# Designing a nanobody against a bacterial prolyl isomerase

The target is a peptidyl-prolyl cis-trans isomerase from Lutibacter sp. HS1-25, or possibly one domain of it. Its binding site combines aromatic and aliphatic side chains with polar and charged neighbors.

Target sequence: MPPSLGFGFYDRNNVPAGSVLIFDIKILKISTPEDEILAYLAENELEAQKSETGLYYIINKQGEGAVPTANSNVTVAYKGYFTNGTVFDQSDNGISFNLSQVIKGWQEGITYFNEGGEGILLIPPYLGYGYTDRLGIPAGSVLIFEIKLVKINN

Starting nanobody: QVQLVESGGGSVQAGGSLRLSCAASGVTLSTYYNGWFRQAPGKQREFVAAIMVSPSITYYADSVKGRFTITRDNAKNTMYLQMDSLKPEDTAVYYCNAELPFGTTDEGNYWGQGTQVTVSS

Backbone model:
């Protein structure tokens, strides 16, 4: 694998790769990314919408400005963390980028907000970094972002 | 155009220290993930250290934890790797990297040309 962070992955629900930890008996549970998201939402007493792609999102503030497209250049403030609460990065004032350059969960999810909007994106791995380790994000991670769409730059 | 330029490499005795610098132009390091990687002859390039958009969030390879420290000076648009307690196995070409947060393409992933670090026993 080309350069990657040495961040360890810990499976607290179980059974990667469908393997079997067959010790005589019991498959207790195989947890999907969706199960992990739903458990997070329930644990935190949150309700989210689910898009056709499987993205979960919460709109806390819709915003009033323009709406970005999937190819817009935007400035987004964020706090990114895992379902266990560990923060893997944040930017209080935001960073700017083209939505076409970033993970699919952001490319889709940011378009649900008007400029000035705020909310939460809960991103399964196939809309995030997938199943390869990257920059302190273990393979198969569900990613949760608190976001604010600060500005649409184009 | 984006350029990342490493400096501060050289030769040092085991147990010594070096400080690498990576000066950036054409990109604002504080809005990117910044990292150091190294490659010894005949080996694959390996991760050394990273600093996120939040400068308080850093990562280190196990082999360098406690000895190396990555920092960033936003005013100078420069990141640093302080390397202490150097060992012969730290001998490599060191590369700095700036990567777009959450990026999925080679766009927004920039590499320096490398600086040699040689640690003699």
């Amino acid at each position: 694998m080309p350069p990657s962070l040495g961040f360890g992955f810990y499976d607290r629900n179980n059974v990667p790769a469908g393997s079997v930890l067959i010790f005589d008996i019991k498959i207790l549970k195989i947890s999907t990314p969706e199960d992990e998201i739903l458990a997070y939402l329930a644990e935190n007493e949150l309700e989210a919408q689910k898009s056709e792609t499987g993205l979960y999102y919460i709109i806390n503030k819709q915003g009033e400005g323009a709406v970005p497209t999937a190819n817009s250049n935007v400035t987004v403030a964020y706090k990114g963390y895992f379902t266990n609460g560990t923060v893997f990065d944040q930017s209080d004032n935001g960073i700017s980028f083209n939505l076409s350059q970033v993970i699919k969960g952001w490319q889709e999810g940011i378009t649900y907000f008007n400029e000035g909007g705020e909310g939460i994106l809960l991103i399964p791995p196939y809309l995030g970094y997938g199943y390869t380790d990257r920059l302190g994000i273990p393979a198969g991670s569900v990613l949760i972002f608190e976001i604010k769409l600060v500005k649409i730059n184009n | 155009q984006v350029q990342l330029v490493e400096s501060g490499g050289g030769s040092v005795q085991a147990g010594g220290s070096l400080r690498l610098s990576c000066a950036a132009s054409g990109v604002t390091l504080s809005t990117y993930y910044n990292g150091w990687f190294r490659q010894a002859p005949g080996k694959q390039r390996e991760f050394v250290a990273a600093i996120m958009v939040s400068p308080s969030i850093t990562y280190y390879a196990d082999s360098v934890k406690g000895r190396f420290t990555i920092t960033r000076d936003n005013a100078k648009n420069t990141m640093y790797l302080q390397m202490d307690s150097l060992k012969p196995e730290d001998t490599a070409v060191y590369y700095c990297n700036a990567e777009l947060p959450f990026g999925t393409t080679d766009e927004g992933n920039y590499w320096g040309q490398g600086t040699q670090v040689t640690v003699s026993s």

All structures and outcomes here are computed, and none has been tested experimentally. Each candidate is compared with the reference, the best design so far. Numbering is sequential along each chain, without an antibody scheme. Residues belong to the nanobody unless marked as the target's.

## 1. S54→G + P101→F + F102→Y

Problem: What happens with glycine in CDR2 and two new rings in CDR3?

Solution: The candidate underperforms badly in silico, with no reliable pose. In the reference, S54 contacts target D89 and Q90, P101 lies against target I95, and F102 fills a pocket including target Y78, W106 and F145. The larger side chains may crowd this region.

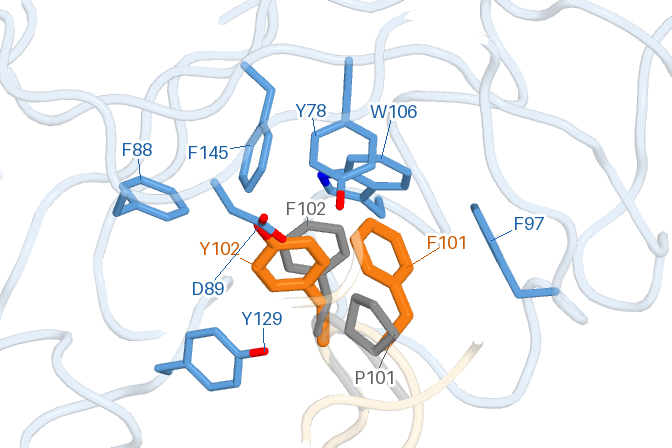
F102→Y and P101→F near target Y78, W106 and F145, with old side chains gray, new ones orange and target residues blue. The close-ups each come from a single predicted structure, whose polar contacts are dashed; the discussion ignores those that don't recur across predictions.

## 2. Y59→S + P101→E + T104→V

Problem: How does this mix of polarity changes fare?

Solution: It falls far behind in silico and cannot be placed confidently. CDR2's Y59 normally hydrogen-bonds to the target F88 backbone, probably beyond serine's reach. Glutamate would also bring charge beside nonpolar target I95.

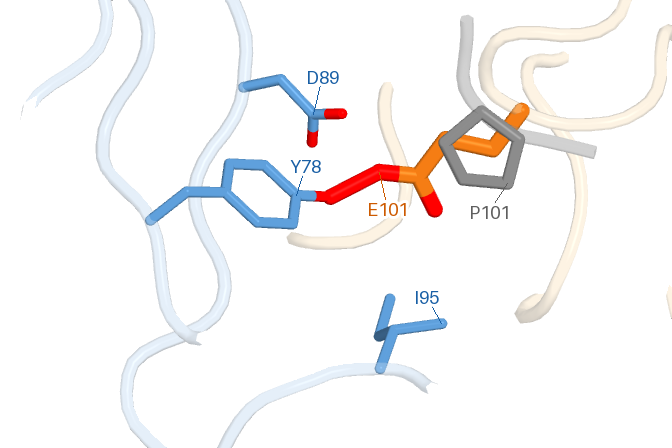
P101→E near target Y78, D89 and I95.

## 3. T31→S + G103→S

Problem: What do serines in CDR1 and CDR3 do?

Solution: The pair outperforms in silico and becomes the reference. S31 still packs against target I95, while S103 gives up a backbone hydrogen bond to target R134 and grazes target Q101 and V102. F102 gains target F97 but loses packing on target I103, so the contacts leave the gain unexplained.

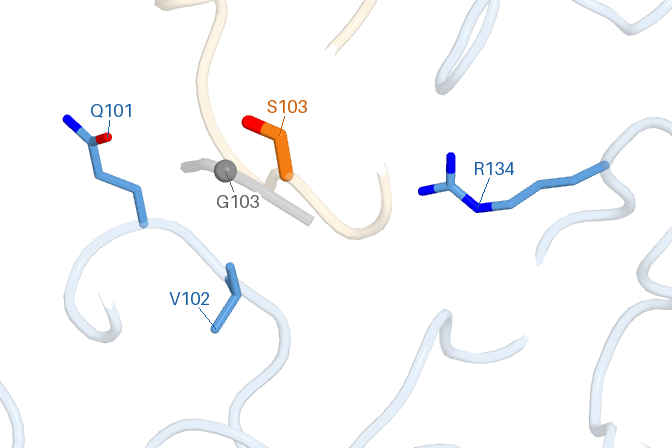
G103→S near target Q101, V102 and R134.

## 4. S31→G + I57→L + F102→Y

Problem: What if a pocket hydroxyl accompanies CDR1 and CDR2 changes?

Solution: The design underperforms heavily in silico. Y102 hydrogen-bonds to target D89 but leaves target F97, G31 loses target I95, and L57 loses target F88. The new bond may not repay the lost packing and the cost of burying a hydroxyl.

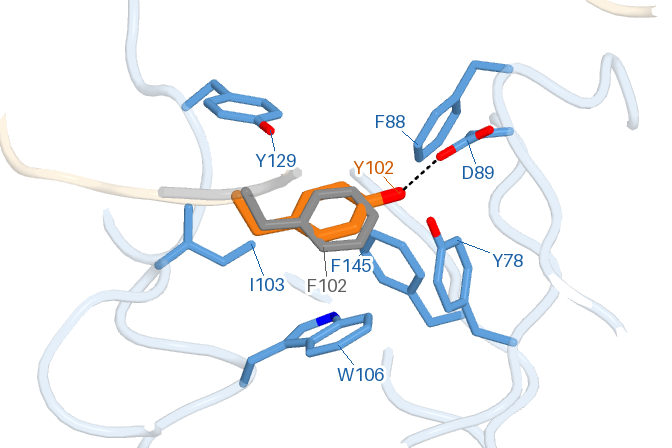
F102→Y near target Y78, D89 and W106.

## 5. M52→K + V53→R + P101→L

Problem: Does positive charge suit CDR2, alongside leucine in CDR3?

Solution: In silico, this underperforms by a wide margin, and no dependable pose emerges. Lysine might seem a partner for target D89, which M52 touches. However, arginine replaces compact packing on target S91 and I95, and losing proline may loosen CDR3.

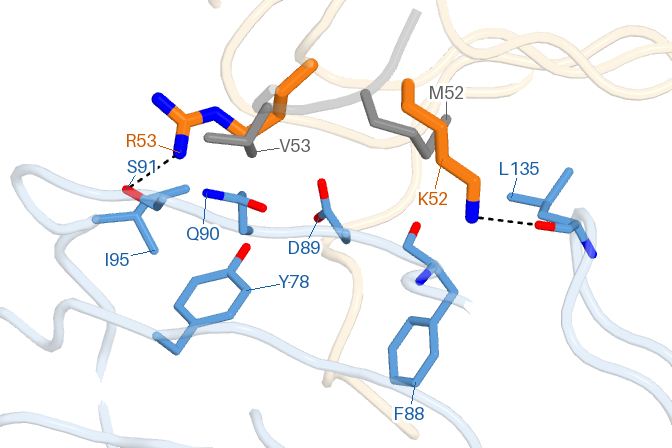
V53→R and M52→K near target D89, S91 and I95.

## 6. V53→S + I57→V + T104→G

Problem: What comes of shrinking three contacting side chains?

Solution: The candidate trails far behind in silico, its placement uncertain. The original residues cover target I95, F88 and V102, respectively, so trimming them probably removes useful nonpolar surface.

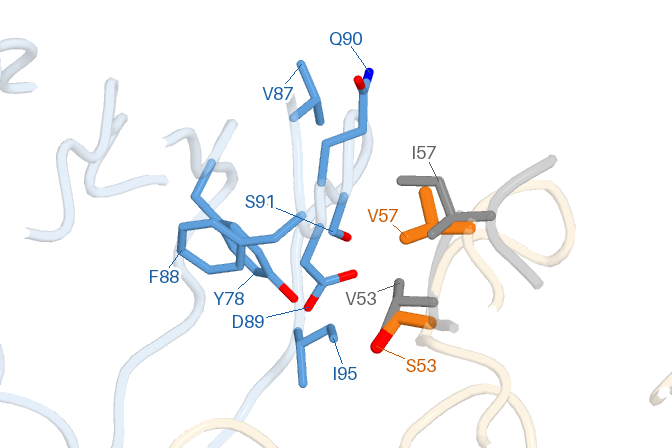
V53→S and I57→V near target F88, D89 and I95.

## 7. V53→N + N97→G + T104→S

Problem: How does an amide at 53 fare with two smaller CDR3 residues?

Solution: The result is a large drop in silico. N53 hydrogen-bonds to target Y78, but the pose shifts, P101 leaves target I95, and S104 lacks threonine's packing on target V102 and I103. Position 97 makes no lasting contact either way. Lost packing may outweigh the added bond.

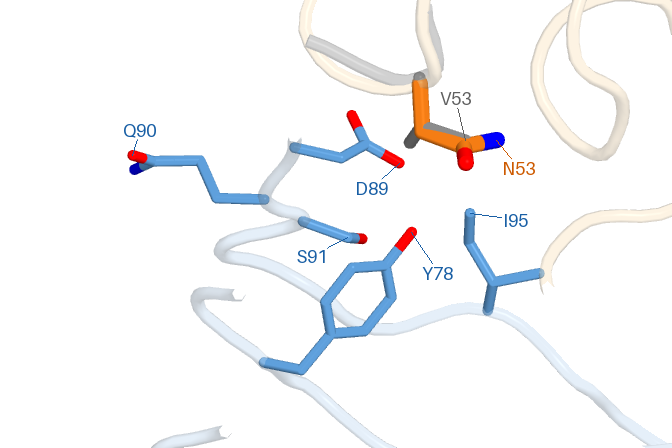
V53→N near target Y78, D89 and I95.

## 8. G35→F + P101→V + E107→S

Problem: What does a CDR1 ring do alongside two CDR3 substitutions?

Solution: The combination underperforms in silico. F35 reaches target L135 and V101 keeps target I95, but S107 loses glutamate's hydrogen bond to target Q101. F102 trades target Y129 for target V102, suggesting a reseated loop tip.

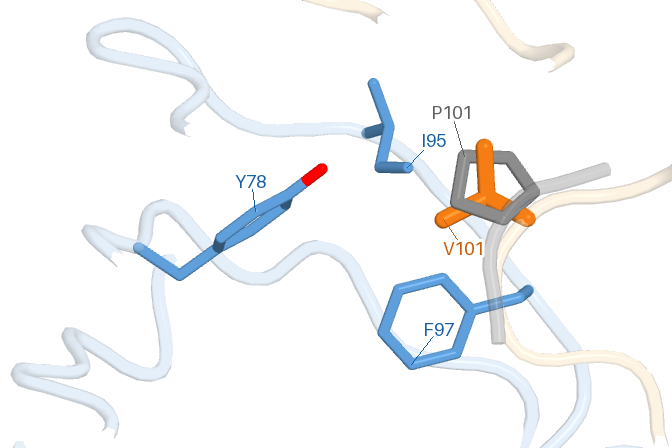
P101→V near target Y78, I95 and F97.

## 9. Y33→N + A50→G + M52→W

Problem: Can aromatic bulk move from CDR1 to CDR2?

Solution: This version underperforms sharply in silico and yields no trustworthy pose. Y33 both packs against and hydrogen-bonds to target D89, which the shorter asparagine may miss. Tryptophan could crowd the same spot, while A50 has no steady contact to lose.

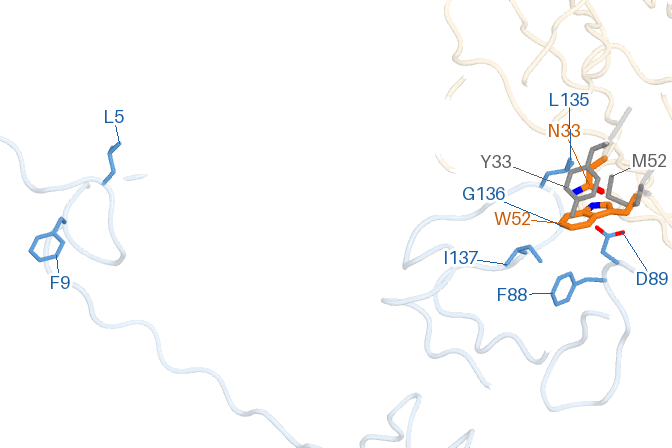
M52→W and Y33→N near target F88, D89 and L135.

## 10. V53→I + F102→L + G108→D

Problem: What follows from two aliphatic replacements and a CDR3 aspartate?

Solution: The candidate outperforms in silico and takes over as the reference. I53 keeps packing on target S91 and I95, and D108 adds a hydrogen bond to target Q101. L102 stops packing on target Y78 and Y129 but holds target F97, W106, F145 and both backbone hydrogen bonds, and gains target V102. The pocket evidently accepts a nonaromatic residue, though no substitution earns sole credit.

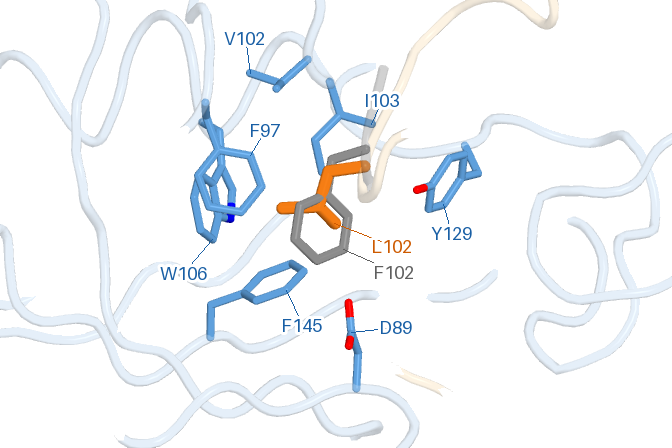
F102→L near target F97, W106 and F145.

## 11. Y59→L + D106→L

Problem: How do leucines behave in CDR2 and CDR3?

Solution: They underperform in silico. L59 only brushes the target and has no hydroxyl for the target F88 backbone. Position 106 makes no steady contact before or after, making the lost tyrosine the likelier cause.

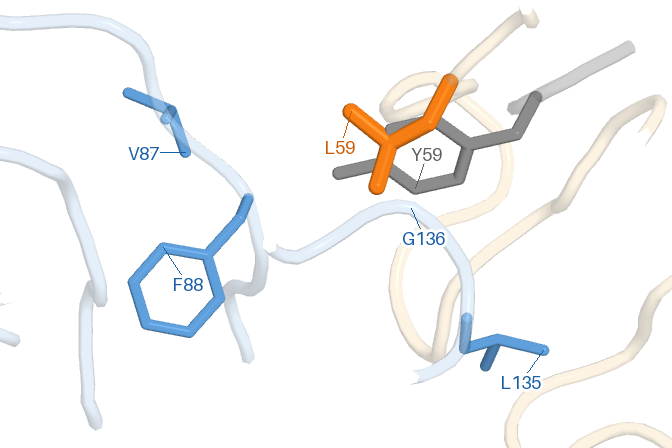
Y59→L near target F88, L135 and G136.

## 12. S31→N + T104→I + N109→D

Problem: What do changes flanking the pocket contribute?

Solution: Together they outperform in silico and are carried forward. N31 rests more firmly on target I95. I104 keeps target I103 but loses target V102 and a backbone hydrogen bond to target Q101, while D109 makes no steady contact. These contacts do not clearly explain the gain.

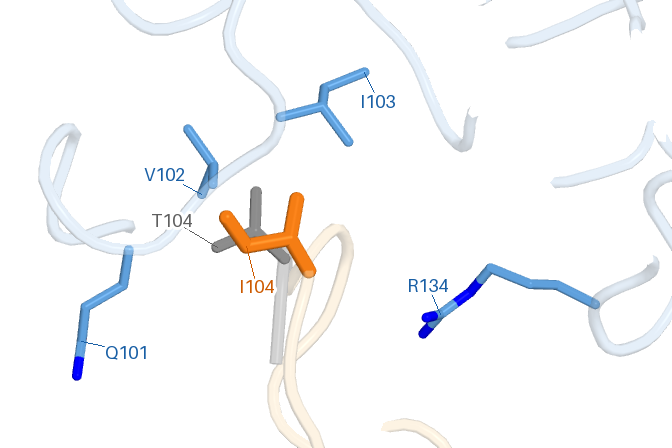
T104→I near target Q101, V102 and I103.

## 13. Y59→M + P101→V + D108→N

Problem: How do methionine, valine and a neutral amide compare?

Solution: They underperform severely in silico. Packing largely survives, with V101 on target I95 and F97. However, M59 loses the hydrogen bond to target F88, and N108 loses the one to target Q101. Those bonds, or proline's rigidity, may account for the drop.

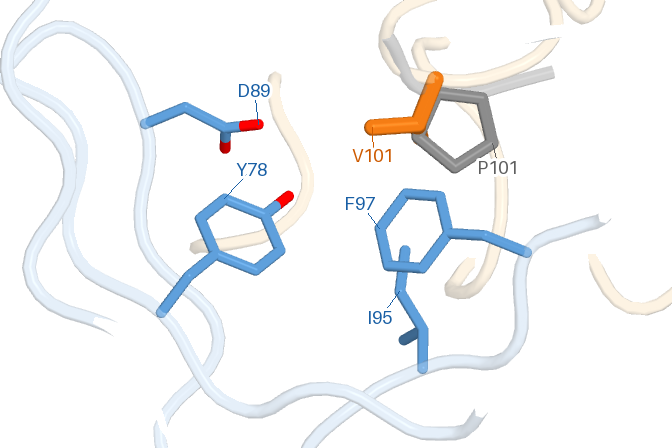
P101→V near target I95 and F97.

## 14. M52→G + I53→V + L102→F

Problem: What if two starting residues return, with glycine at 52?

Solution: The design lands far below the reference in silico. F102 regains packing on target Y78 and Y129, and V53 matches isoleucine's contacts. G52 loses only light contact with target F88 and D89, but might destabilize CDR2. More pocket contacts do not guarantee a better design.

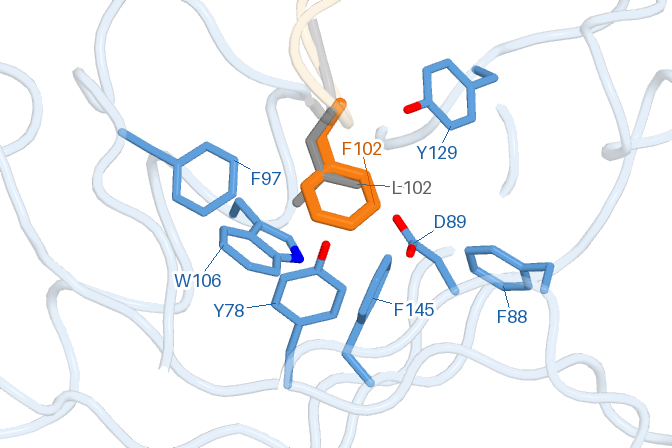
L102→F near target Y78, W106 and Y129.

## 15. P55→E + E99→K + T105→S

Problem: What does a CDR3 charge reversal do, with two noncontacting substitutions?

Solution: The trio outperforms in silico and becomes the reference. Surprisingly, K99 replaces a salt bridge to target R134 with a nearby like charge. I104 gains packing on target Y129 and a backbone hydrogen bond to target R134, which may compensate.

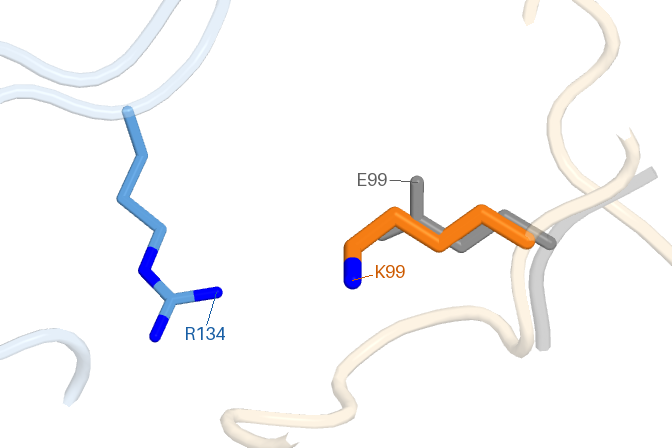
E99→K near target R134.

## 16. N31→W + I53→L + I57→L

Problem: How do two leucine isomer swaps and a CDR1 tryptophan fare?

Solution: In silico, they underperform greatly. W31 merely grazes target I95, L53 trades target S91 for target Y78, and L57 loses target F88. S54 also lets go of target Q90, suggesting that isoleucine's branching helps seat CDR2.

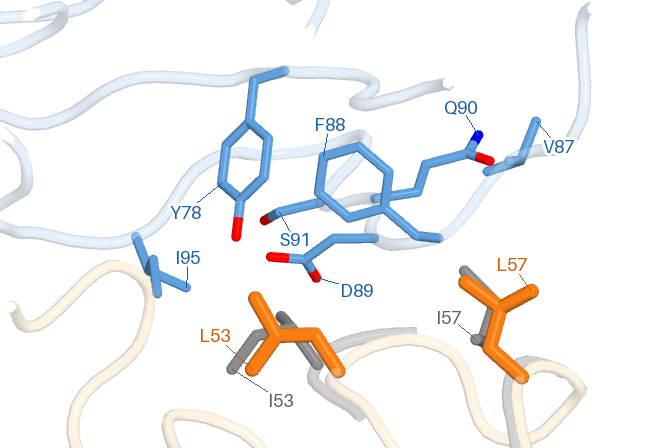
I53→L and I57→L near target F88, S91 and I95.

## 17. Y59→R + L102→M + D108→N

Problem: What do longer, flexible side chains offer, with an amide at 108?

Solution: The candidate underperforms in silico. M102 adds packing on target Y78 and I103, and N108 still skims target Q101. R59 hydrogen-bonds to the target G136 backbone but abandons target F88 and L135, possibly a poor exchange.

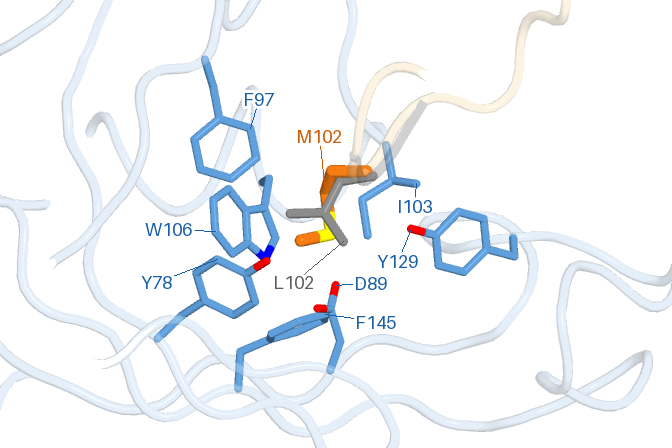
L102→M near target Y78, F97 and W106.

## 18. L100→Q + L102→M + S103→L

Problem: What happens when the CDR3 tip is reworked?

Solution: The reference again outperforms the candidate in silico. M102 adds target Y78 and L103 packs on target Q101, but Q100 makes no steady contact and I104 leaves target Y129. Methionine's flexibility or leucine's bulk at 103 may be responsible.

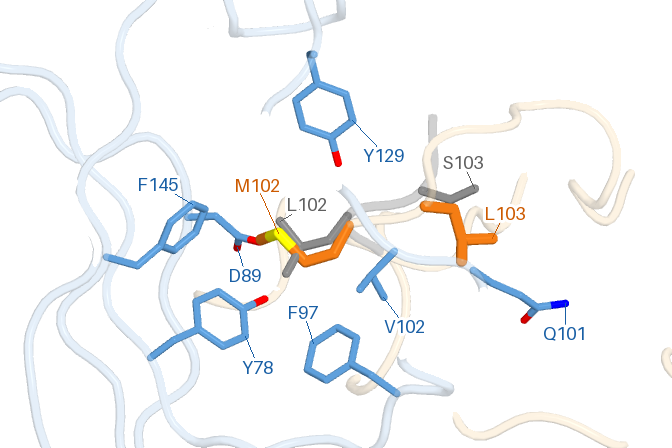
L102→M and S103→L near target Y78, Q101 and Y129.

## What the target wants

Candidate 15 is the best overall. It far outperforms the start in silico, with a confidently predicted interface.

Final nanobody: QVQLVESGGGSVQAGGSLRLSCAASGVTLSNYYNGWFRQAPGKQREFVAAIMISESITYYADSVKGRFTITRDNAKNTMYLQMDSLKPEDTAVYYCNAKLPLSISDEDDYWGQGTQVTVSS

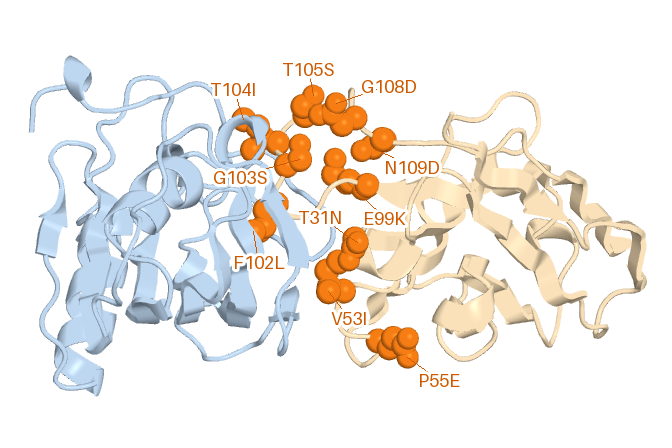
The final complex, with the target pale blue, the nanobody pale orange and side chains differing from the start as orange spheres.

The predictions favor a nonpolar anchor at 102, here leucine, against target F97, V102, W106 and F145, with backbone hydrogen bonds to target I103 and Y129. Beside it, P101 covers target I95 and F97, and I104 rests on target Y129. Target R134 pairs with D106 and the I104 backbone.

Along the target's strands, they favor tyrosines at 33 and 59 for hydrogen bonds to target D89 and the target F88 backbone. Isoleucines at 53 and 57 supply packing, and S54 pairs with the target Q90 backbone.

The predictions discourage replacing P101, Y59 or I57, placing polar residues at 53, and burying a hydroxyl at 102. Because substitutions always come in groups, each single-position preference remains an inference.